The target is a DUF411 domain-containing protein from Neisseria, and the sequence used here may be just one domain of it. Its binding site is made of loops and short stretches of helix, where methionine, proline and valine side chains lie among polar residues and exposed backbone groups. All structures are models, and every effect on binding described here comes from a computational assessment of the interface rather than from an experiment.

Target sequence: MKNKLSFVVLSLLLVACQKTDIQQENMNLQEKTAPLSVVGHSSSYPTSAQKRLKEQLTVNRDANCGCCHQWIEHAKADSWVIKDVVLSSNAKVAEIKDQYAIAPEMRSCHTTVSSSGYVFEGHVPMKAMTAFLENPPENAIGLAVPSMPVGSVGMEDGGHFMPYEVMQLNHDGTYQVFAKIDQPSDQY

Starting design, a 63-residue minibinder: MREERAKIIEKLIERFIENDIDYEIPSFYMDQLENAKSDEEFFKIALAAQNQMYTYYKLRQEQ

In silico complex, binder last:
């Protein structure tokens, strides 16, 4: 086995002792409902201003996180100033997430903090960070891309792509869709 | 409670192995699950892990 976990058989995880709104979902081959959530808001005005928003980004990650490293390389290629903070474990990275009160369902492998104090959790496209920083919502603490969606920035996988949402994180612990990423070109 | 959590974690590991998912992804979820501060937090993380695994399954069937 080449440092990969091998899968062949699907098995549904039984979730007992759960709240009524967290019933066992149909994880068995259920297709995602596609066209319900075409609700995105992205500002696209001054293209040249995007290149000038080069805040310092402090990236907190585990040493063994390859997708974190790939995300950092994308950020450097987009001329962001990166301070790469390699911590001894994912548990240590989680302490940063706790500090920013990032909801567990919004979490990913790395946590980036801009010099202006906003959090960018996970594989947030640089385009989205630029749009957010140009006009941050008053109630926002930052953005998140939950989990590690296949094909997201730093997770590119030979053309395979999982549509995902960039989520705005709010001071009161709520979150809402900031942008929808329906195809790879939406990220760049 | 600990035995129930351990059983859920064990099943998730099996599913990640069955789906040939890169090591860093299950490693992240296992650390989060082991450090969950409540049953509610644990359950939310477990659902996120299951959803991540299901996405890989779907994409590989499209090959």
């Amino acid at each position: 086995m080449k440092n990969k976990l091998s899968f062949v058989v699907l098995s549904l995880l039984l979730v007992a002792c759960q709240k009524t709104d967290i019933q066992q979902e149909n994880m068995n081959l259920q297709e995602k409902t596609a066209p319900l959530s075409v609700v995105g808001h992205s500002s696209s005005y001054p293209t040249s201003a995007q290149k000038r928003l080069k805040e310092q980004l402090t990236v907190n990650r585990d040493a063994n996180c390859g997708c974190c490293h790939q995300w950092i390389e994308h950020a450097k290629a987009d001329s962001w100033v990166i301070k790469d903070v390699v911590l001894s474990s994912n548990a240590k990275v989680a302490e940063i997430k706790d500090q920013y009160a990032i909801a567990p369902e919004m979490r990913s492998c790395h946590t980036t903090v801009s010099s202006s104090g906003y959090v960018f959790e996970g594989h947030v496209p640089m385009k989205a960070m630029t749009a957010f920083l140009e006009n941050p919502p008053e109630n926002a603490i930052g953005l998140a891309v939950p989990s590690m969606p296949v094909g997201s920035v730093g997770m590119e996988d030979g053309g395979h792509f999982m549509p995902y949402e960039v989520m705005q994180l709010n001071h009161d612990g709520t979150y809402q869709v900031f942008a929808k990423i329906d195809q790879p070109s939406d990220q760049y | 409670m600990r035995e129930e959590r351990a059983k859920i974690i064990e099943k998730l590991i099996e599913r990640f192995i069955e789906n040939d998912i890169d090591y860093e992804i299950p490693s992240f979820y296992m650390d989060q699950l082991e450090n969950a501060k409540s049953d509610e937090e644990f359950f939310k993380i477990a659902l996120a892990a299951q959803n991540q695994m299901y996405t890989y399954y779907k994409l590989r069937q499209e090959q």

The binder meets the site mainly with helices 2 and 3. From helix 2, E24 hydrogen-bonds to the backbone of target G66 and C67, while I25, F28 and Y29 gather around target M148. Helix 3 runs from target P104 and E105 past M148 to V150 and M162. Each round makes substitutions in the template, the best design so far, and is compared with it.

## Round 1: F28W

Binder F28, on helix 2, rests against target R107, S108, C109 and M148. With tryptophan in its place, predicted affinity is lower. The variant cannot be placed reliably on the target, so its contacts are unknown. The larger ring may be hard to accommodate as this template sits, and the substitution is dropped.

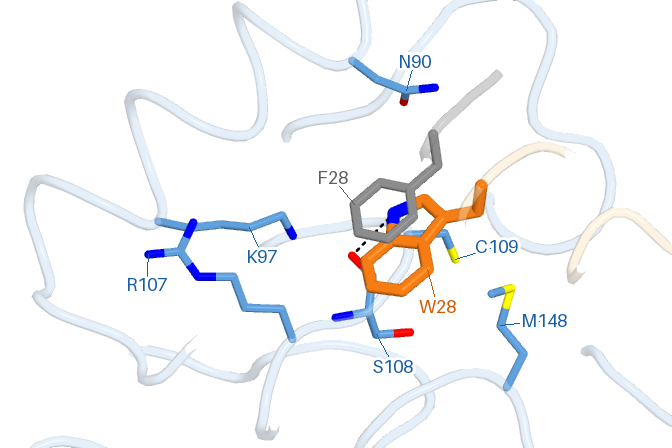
F28W near target R107, S108, C109 and M148, with the old side chain in gray, the new one in orange and target residues in blue. The close-ups each come from a single predicted structure, whose polar contacts are dashed; the text goes by what most predictions agree on, which may be fewer bonds.

## Round 2: F16H, F43Y, Y57D

Binder F16 on helix 1, and F43 and Y57 on helix 3, have no lasting contact with the target. Replacing all three is predicted to impair binding, and no dependable binding mode emerges. Each substitution makes an aromatic position more polar, which could loosen the binder's own core, but their effects cannot be separated.

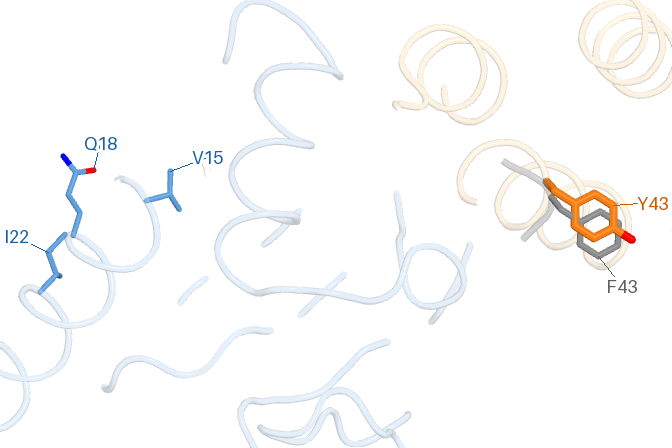
F43Y, with target V15, Q18 and I22.

## Round 3: Q50R

This round puts a long, positively charged side chain on helix 3 in place of binder Q50, which does not consistently touch the target. The variant comes out behind in the prediction. Its position on the target is uncertain, and the contacts offer no explanation.

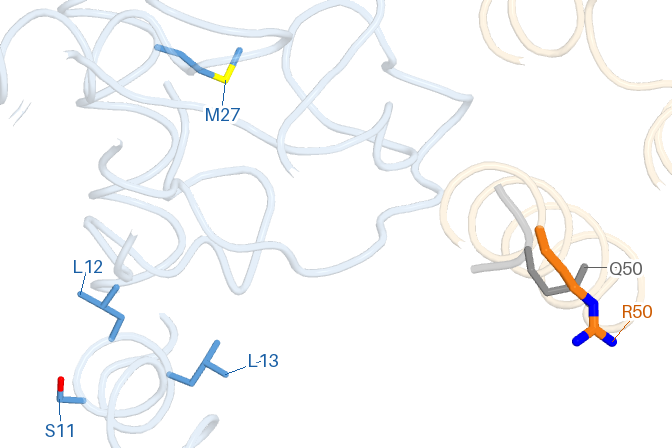
Q50R, with target S11, L12, L13 and M27.

## Round 4: R15M, D20Q, D31P

Binder R15 on helix 1 and D20 in the following loop have no regular target partners, whereas D31 on helix 2 lies against target N90. Predicted affinity is lower for the combination, which has no well-defined placement. D31P is a reasonable suspect, because proline lacks the backbone NH that a helix needs and could distort this contact helix. It is not tested alone, however.

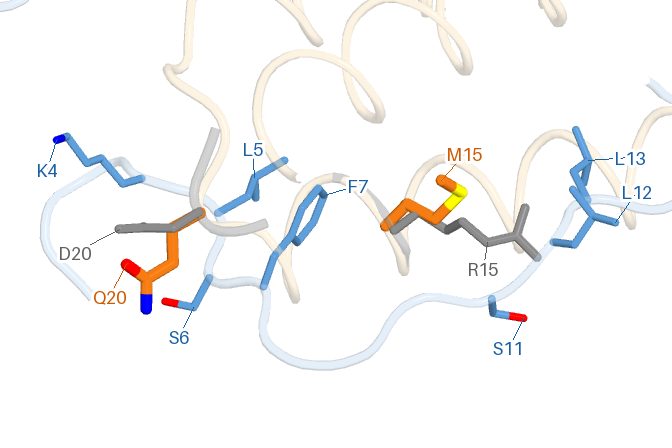
R15M and D20Q, with the variant laid onto the template's pose, near target K4 to F7 and S11 to L13.

## Round 5: R15L, D20G, Q50L

Two leucines and a glycine replace polar binder residues that make no stable target contact. Predicted affinity is essentially unchanged. The binder settles a little differently, but none of the new residues engages the target, which may be why the leucines bring no net gain. The starting design remains the template.

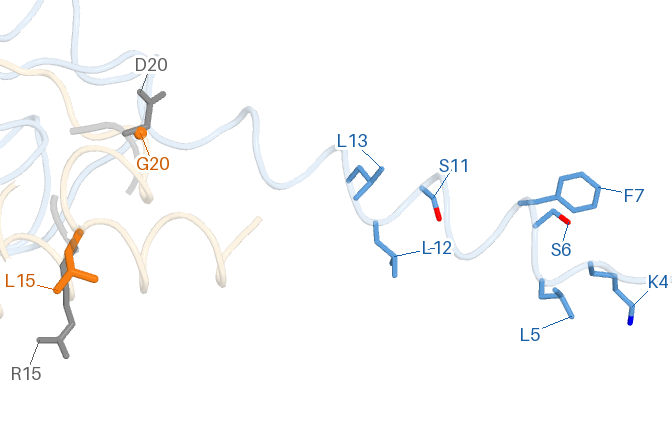
R15L and D20G, with target K4 to F7 and S11 to L13.

## Round 6: D20G

The glycine substitution is now made by itself, at a binder loop position with no target partner. It is predicted to impair binding, and the complex is poorly defined. Glycine could make the loop too flexible, but round 5 contains the same change without a penalty. Any such cost must depend on the accompanying residues, and the contacts do not show how.

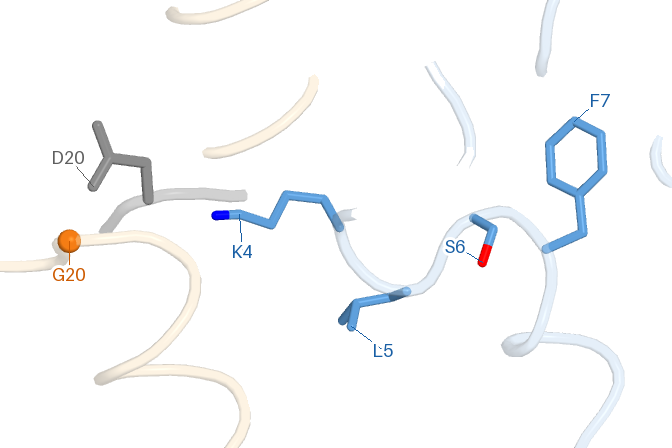
D20G, with target K4, L5, S6 and F7.

## Round 7: E40N

Binder E40 sits early in helix 3, clear of the target, and asparagine removes its charge. The variant comes out level with the template in the prediction. Although the binder moves somewhat, N40 also stays clear of the target, suggesting that this charge matters little to the interface. The template keeps E40.

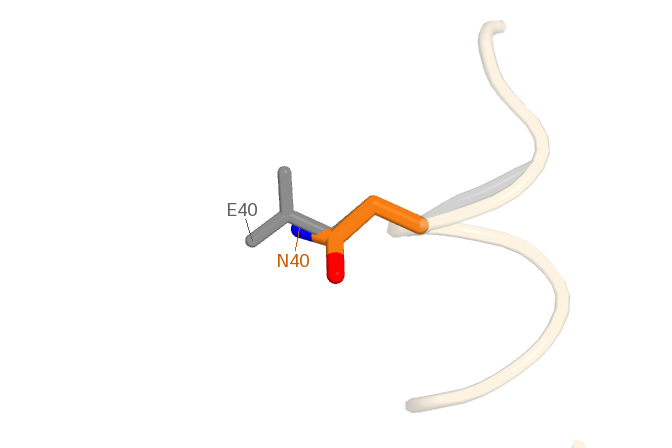
E40N, with the old binder laid onto the new pose and no target residue close enough to draw.

## Round 8: E18M

A hydrophobic methionine replaces binder E18, a helix 1 residue without a persistent target contact. Predicted affinity is lower. No reliable arrangement of the two chains is found, and the contacts leave the loss unexplained.

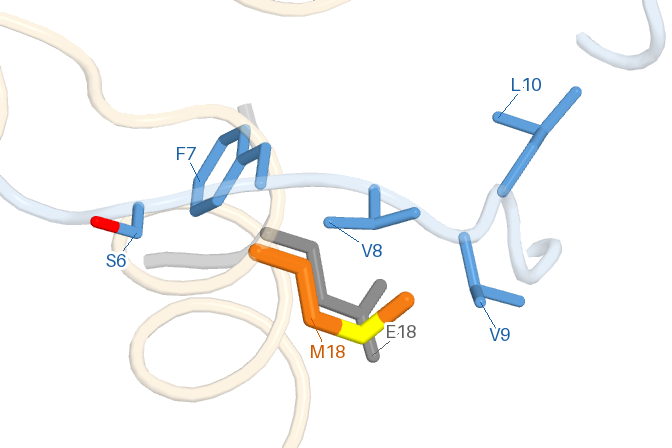
E18M, with the variant laid onto the template's pose, near target S6 to L10.

## Round 9: Y29H, Q32W, Y54N

On binder helix 2, Y29 hydrogen-bonds to target S147 and leans on M148, while Q32 only grazes target A94 and R107. Binder Y54, on helix 3, has no regular partner. The variant comes out behind in the prediction, with no trustworthy placement. Histidine may be too short to reach S147, or tryptophan may crowd the edge of the site, but no single substitution can be blamed.

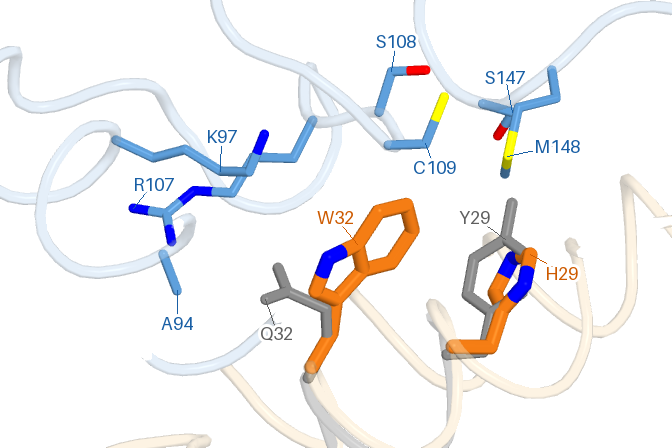
Q32W and Y29H, with the variant laid onto the template's pose, near target A94, R107, S147 and M148.

## Round 10: I45F

Binder I45, on helix 3, touches target P104. With phenylalanine there, predicted affinity is much higher, and the variant becomes the template.

F45 still contacts P104, but the binder resettles: its K44 now touches P104 too, and its F28 leaves target R107. Aromatic faces stack well against proline rings, so phenylalanine probably covers P104 better than branched isoleucine does. Because this is a lone substitution, the gain belongs to I45F, whether it acts directly or through the new seating.

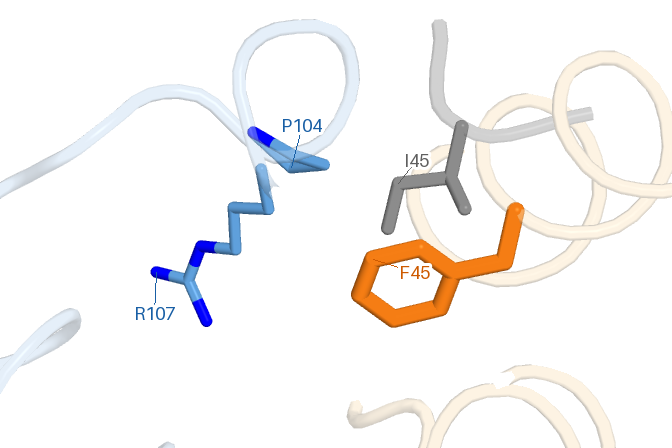
I45F, with target P104 and R107.

## Round 11: Y29H, N51K, L59I

In the new template, binder Y29 still bonds to target S147 and touches M148. On binder helix 3, N51 has no target partner and L59 lies against target V150 and H160. Together the substitutions are predicted to impair binding, so none is kept.

H29 retains the M148 contact but not the S147 hydrogen bond. The binder also moves, and its E24 loses the bond to the backbone of target C67. Since I59 keeps leucine's partners and K51 finds none, Y29H is the likeliest cause, though it is not isolated.

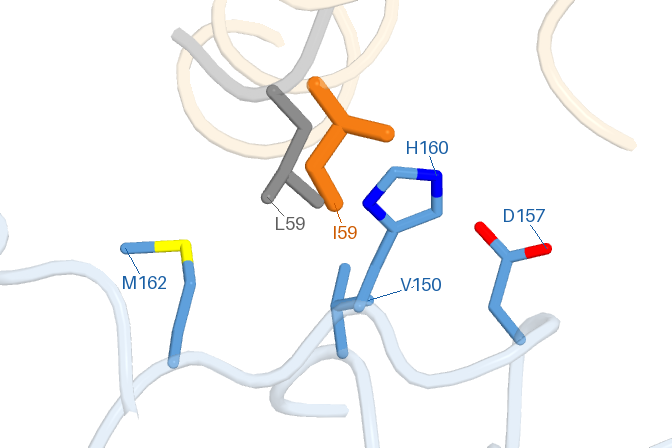
L59I, with target V150, D157, H160 and M162.

## Round 12: K11E, E14K, T55Q

Two charges are reversed on binder helix 1, where K11 touches target L13 and E14 has no regular partner. On helix 3, binder T55 contacts target M162. The variant comes out ahead in the prediction, and all three substitutions enter the template.

With the binder repositioned, Q55 reaches target P149 and V150 as well as M162, and hydrogen-bonds to the V150 backbone. Glutamine is longer than threonine and can lay its methylene groups along a nonpolar surface while its amide meets the main chain. That plausibly explains the gain. Neither E11 nor K14 holds a target contact, but an indirect contribution remains possible.

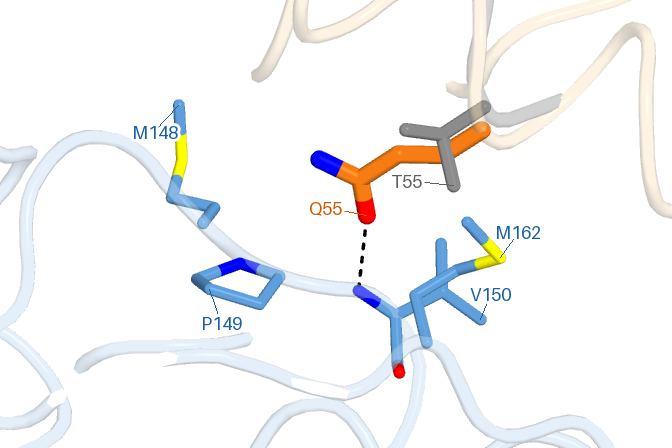
T55Q, with target M148, P149, V150 and M162.

## Round 13: F28I, K37Y, E62Y

Binder F28 now sits against target S108, C109 and M148. Binder K37, in the loop between helices 2 and 3, forms a salt bridge with target D98, and E62 near the C-terminus has no partner. Predicted affinity is much lower, and the variant has no credible placement. Isoleucine gives up the broad aromatic face and tyrosine cannot make the salt bridge, so either loss could contribute.

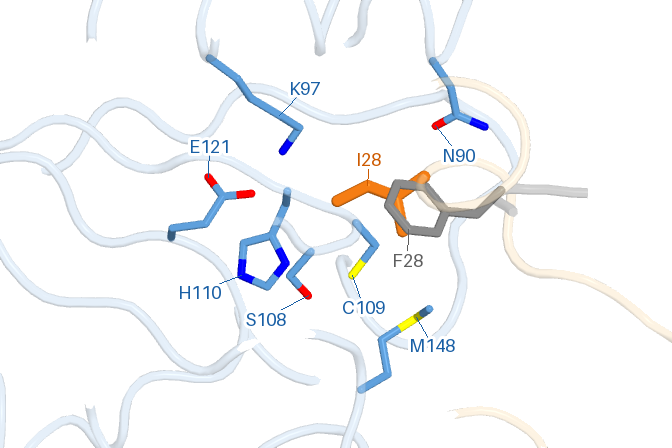
F28I, with the variant laid onto the template's pose, near target N90, S108, C109 and M148.

## Round 14: F28Y, E41W, F45A

Binder F28 contacts target S108, C109 and M148, while binder E41 and F45 both touch target P104. Changing all three is predicted to impair binding severely, and the complex is no longer modelled with confidence. Alanine removes the ring that helped in round 10, making F45A a strong suspect. The bulk of W41 and the hydroxyl of Y28 cannot be judged separately.

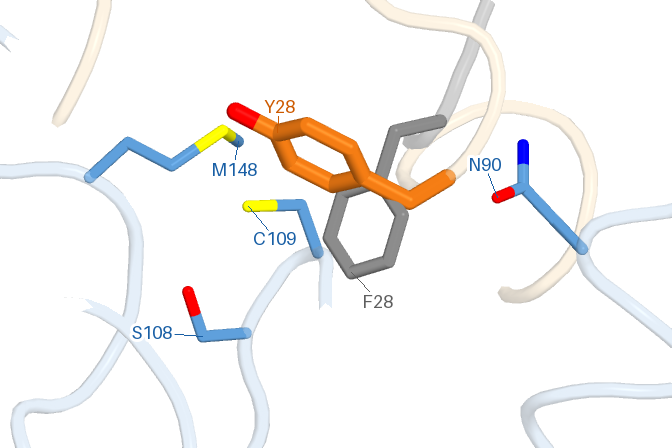
F28Y, with the variant laid onto the template's pose, near target N90, S108, C109 and M148.

## Round 15: F28N, Y29N, Q52I

Binder F28, Y29 and Q52 all touch target M148. F28 also meets target S108 and C109, Y29 bonds to S147, and Q52 bonds to the M148 backbone. The variant comes out far behind in the prediction, without a settled binding mode. Small polar asparagines probably leave the methionine poorly covered, and the isoleucine side chain cannot replace glutamine's hydrogen bond. The individual costs are unknown.

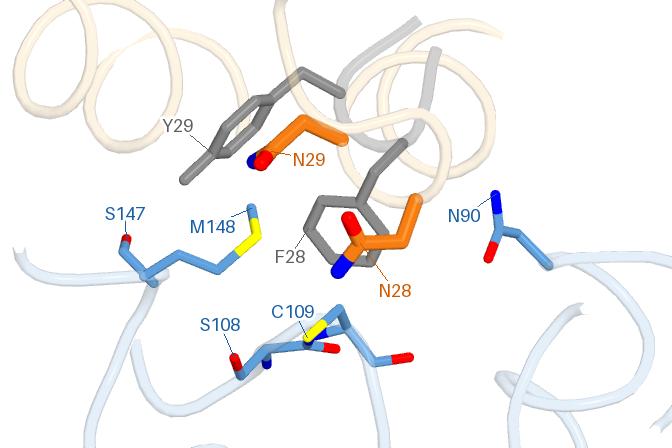
F28N and Y29N, with the variant laid onto the template's pose, near target N90, S108, C109, S147 and M148.

## Round 16: F28W, E34L, L59I

Binder F28 lies against target S108, C109 and M148, binder E34 on helix 2 has no target partner, and binder L59 touches target V150 and H160. Predicted affinity is higher with these substitutions, and all three are carried forward.

W28 keeps phenylalanine's contacts, extends to target N90 and R107, and hydrogen-bonds to the S108 backbone. The indole offers a wider face and an NH donor, making F28W the most likely contributor, though it is not isolated here. L34 stays off the target, I59 keeps the same partners, and binder Q55 loses its contact with target P149.

F28W alone lowers predicted affinity in round 1, so its value appears to depend on context. The reseating in rounds 10 and 12, or the accompanying substitutions, may let the larger ring fit.

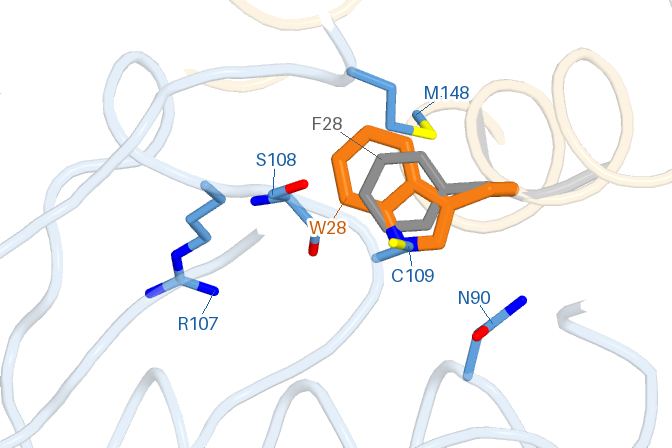
F28W, with target N90, R107, S108, C109 and M148.

## Round 17: P26A, S38N, E40D

Binder P26 in helix 2, S38 in the following loop and E40 in helix 3 make no lasting target contacts. The combination is predicted to impair binding greatly, and the template stays as it is.

The new residues do not engage the target either, yet the binder shifts. Its W28 loses target N90 and the bond to the S108 backbone, and its Q55 loses the bond to the V150 backbone. Proline and serine often shape the starts of helices, so replacing them may alter how helices 2 and 3 are presented. The responsible substitution is not identified.

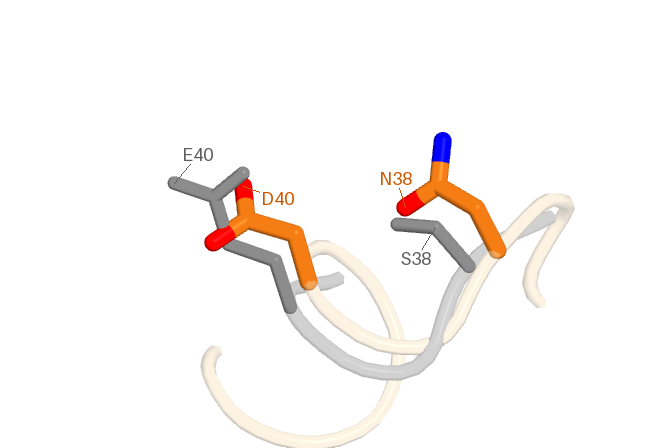
E40D and S38N, with no target residue close enough to draw.

## The best design

The best design comes from round 16 and carries K11E, E14K, F28W, E34L, I45F, T55Q and L59I. Its predicted affinity is much higher than that of the starting design, and its interface is modelled with confidence.

Final sequence: MREERAKIIEELIKRFIENDIDYEIPSWYMDQLLNAKSDEEFFKFALAAQNQMYQYYKIRQEQ

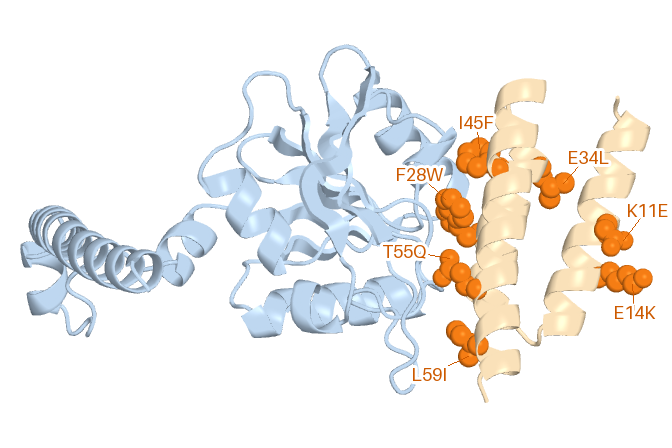
The whole final complex, with the target in pale blue, the binder in pale orange and side chains that differ from the start as orange spheres.

## What this target wants

The predictions favor aromatic side chains at two places. One is binder position 45, where phenylalanine covers target P104, the only gain traced to a single substitution. The other is the cluster around target M148, formed by binder W28 and Y29 together with I25 and Q52. Tryptophan at 28 is favored only in the later context, and tyrosine at 29 supplies a bond to target S147 that histidine does not.

The favored design also has polar groups that reach the target's backbone: binder E24 to G66 and C67, W28 to S108, Q52 to M148, and Q55 to V150. Around these, binder Y56 and I59 give target V150 nonpolar cover, D31 bonds to target N90, and K37 and K44 pair with target D98 and E105. Most of these roles rest on modelled contacts rather than on isolated substitutions.

The predictions disfavor combinations that shrink the side chains at binder positions 28, 29 or 45, remove the polar groups at 37 or 52, or put proline at 31. They also argue for care away from the interface, since changes confined to positions without target contacts are at best neutral here and can displace the residues that do make contact.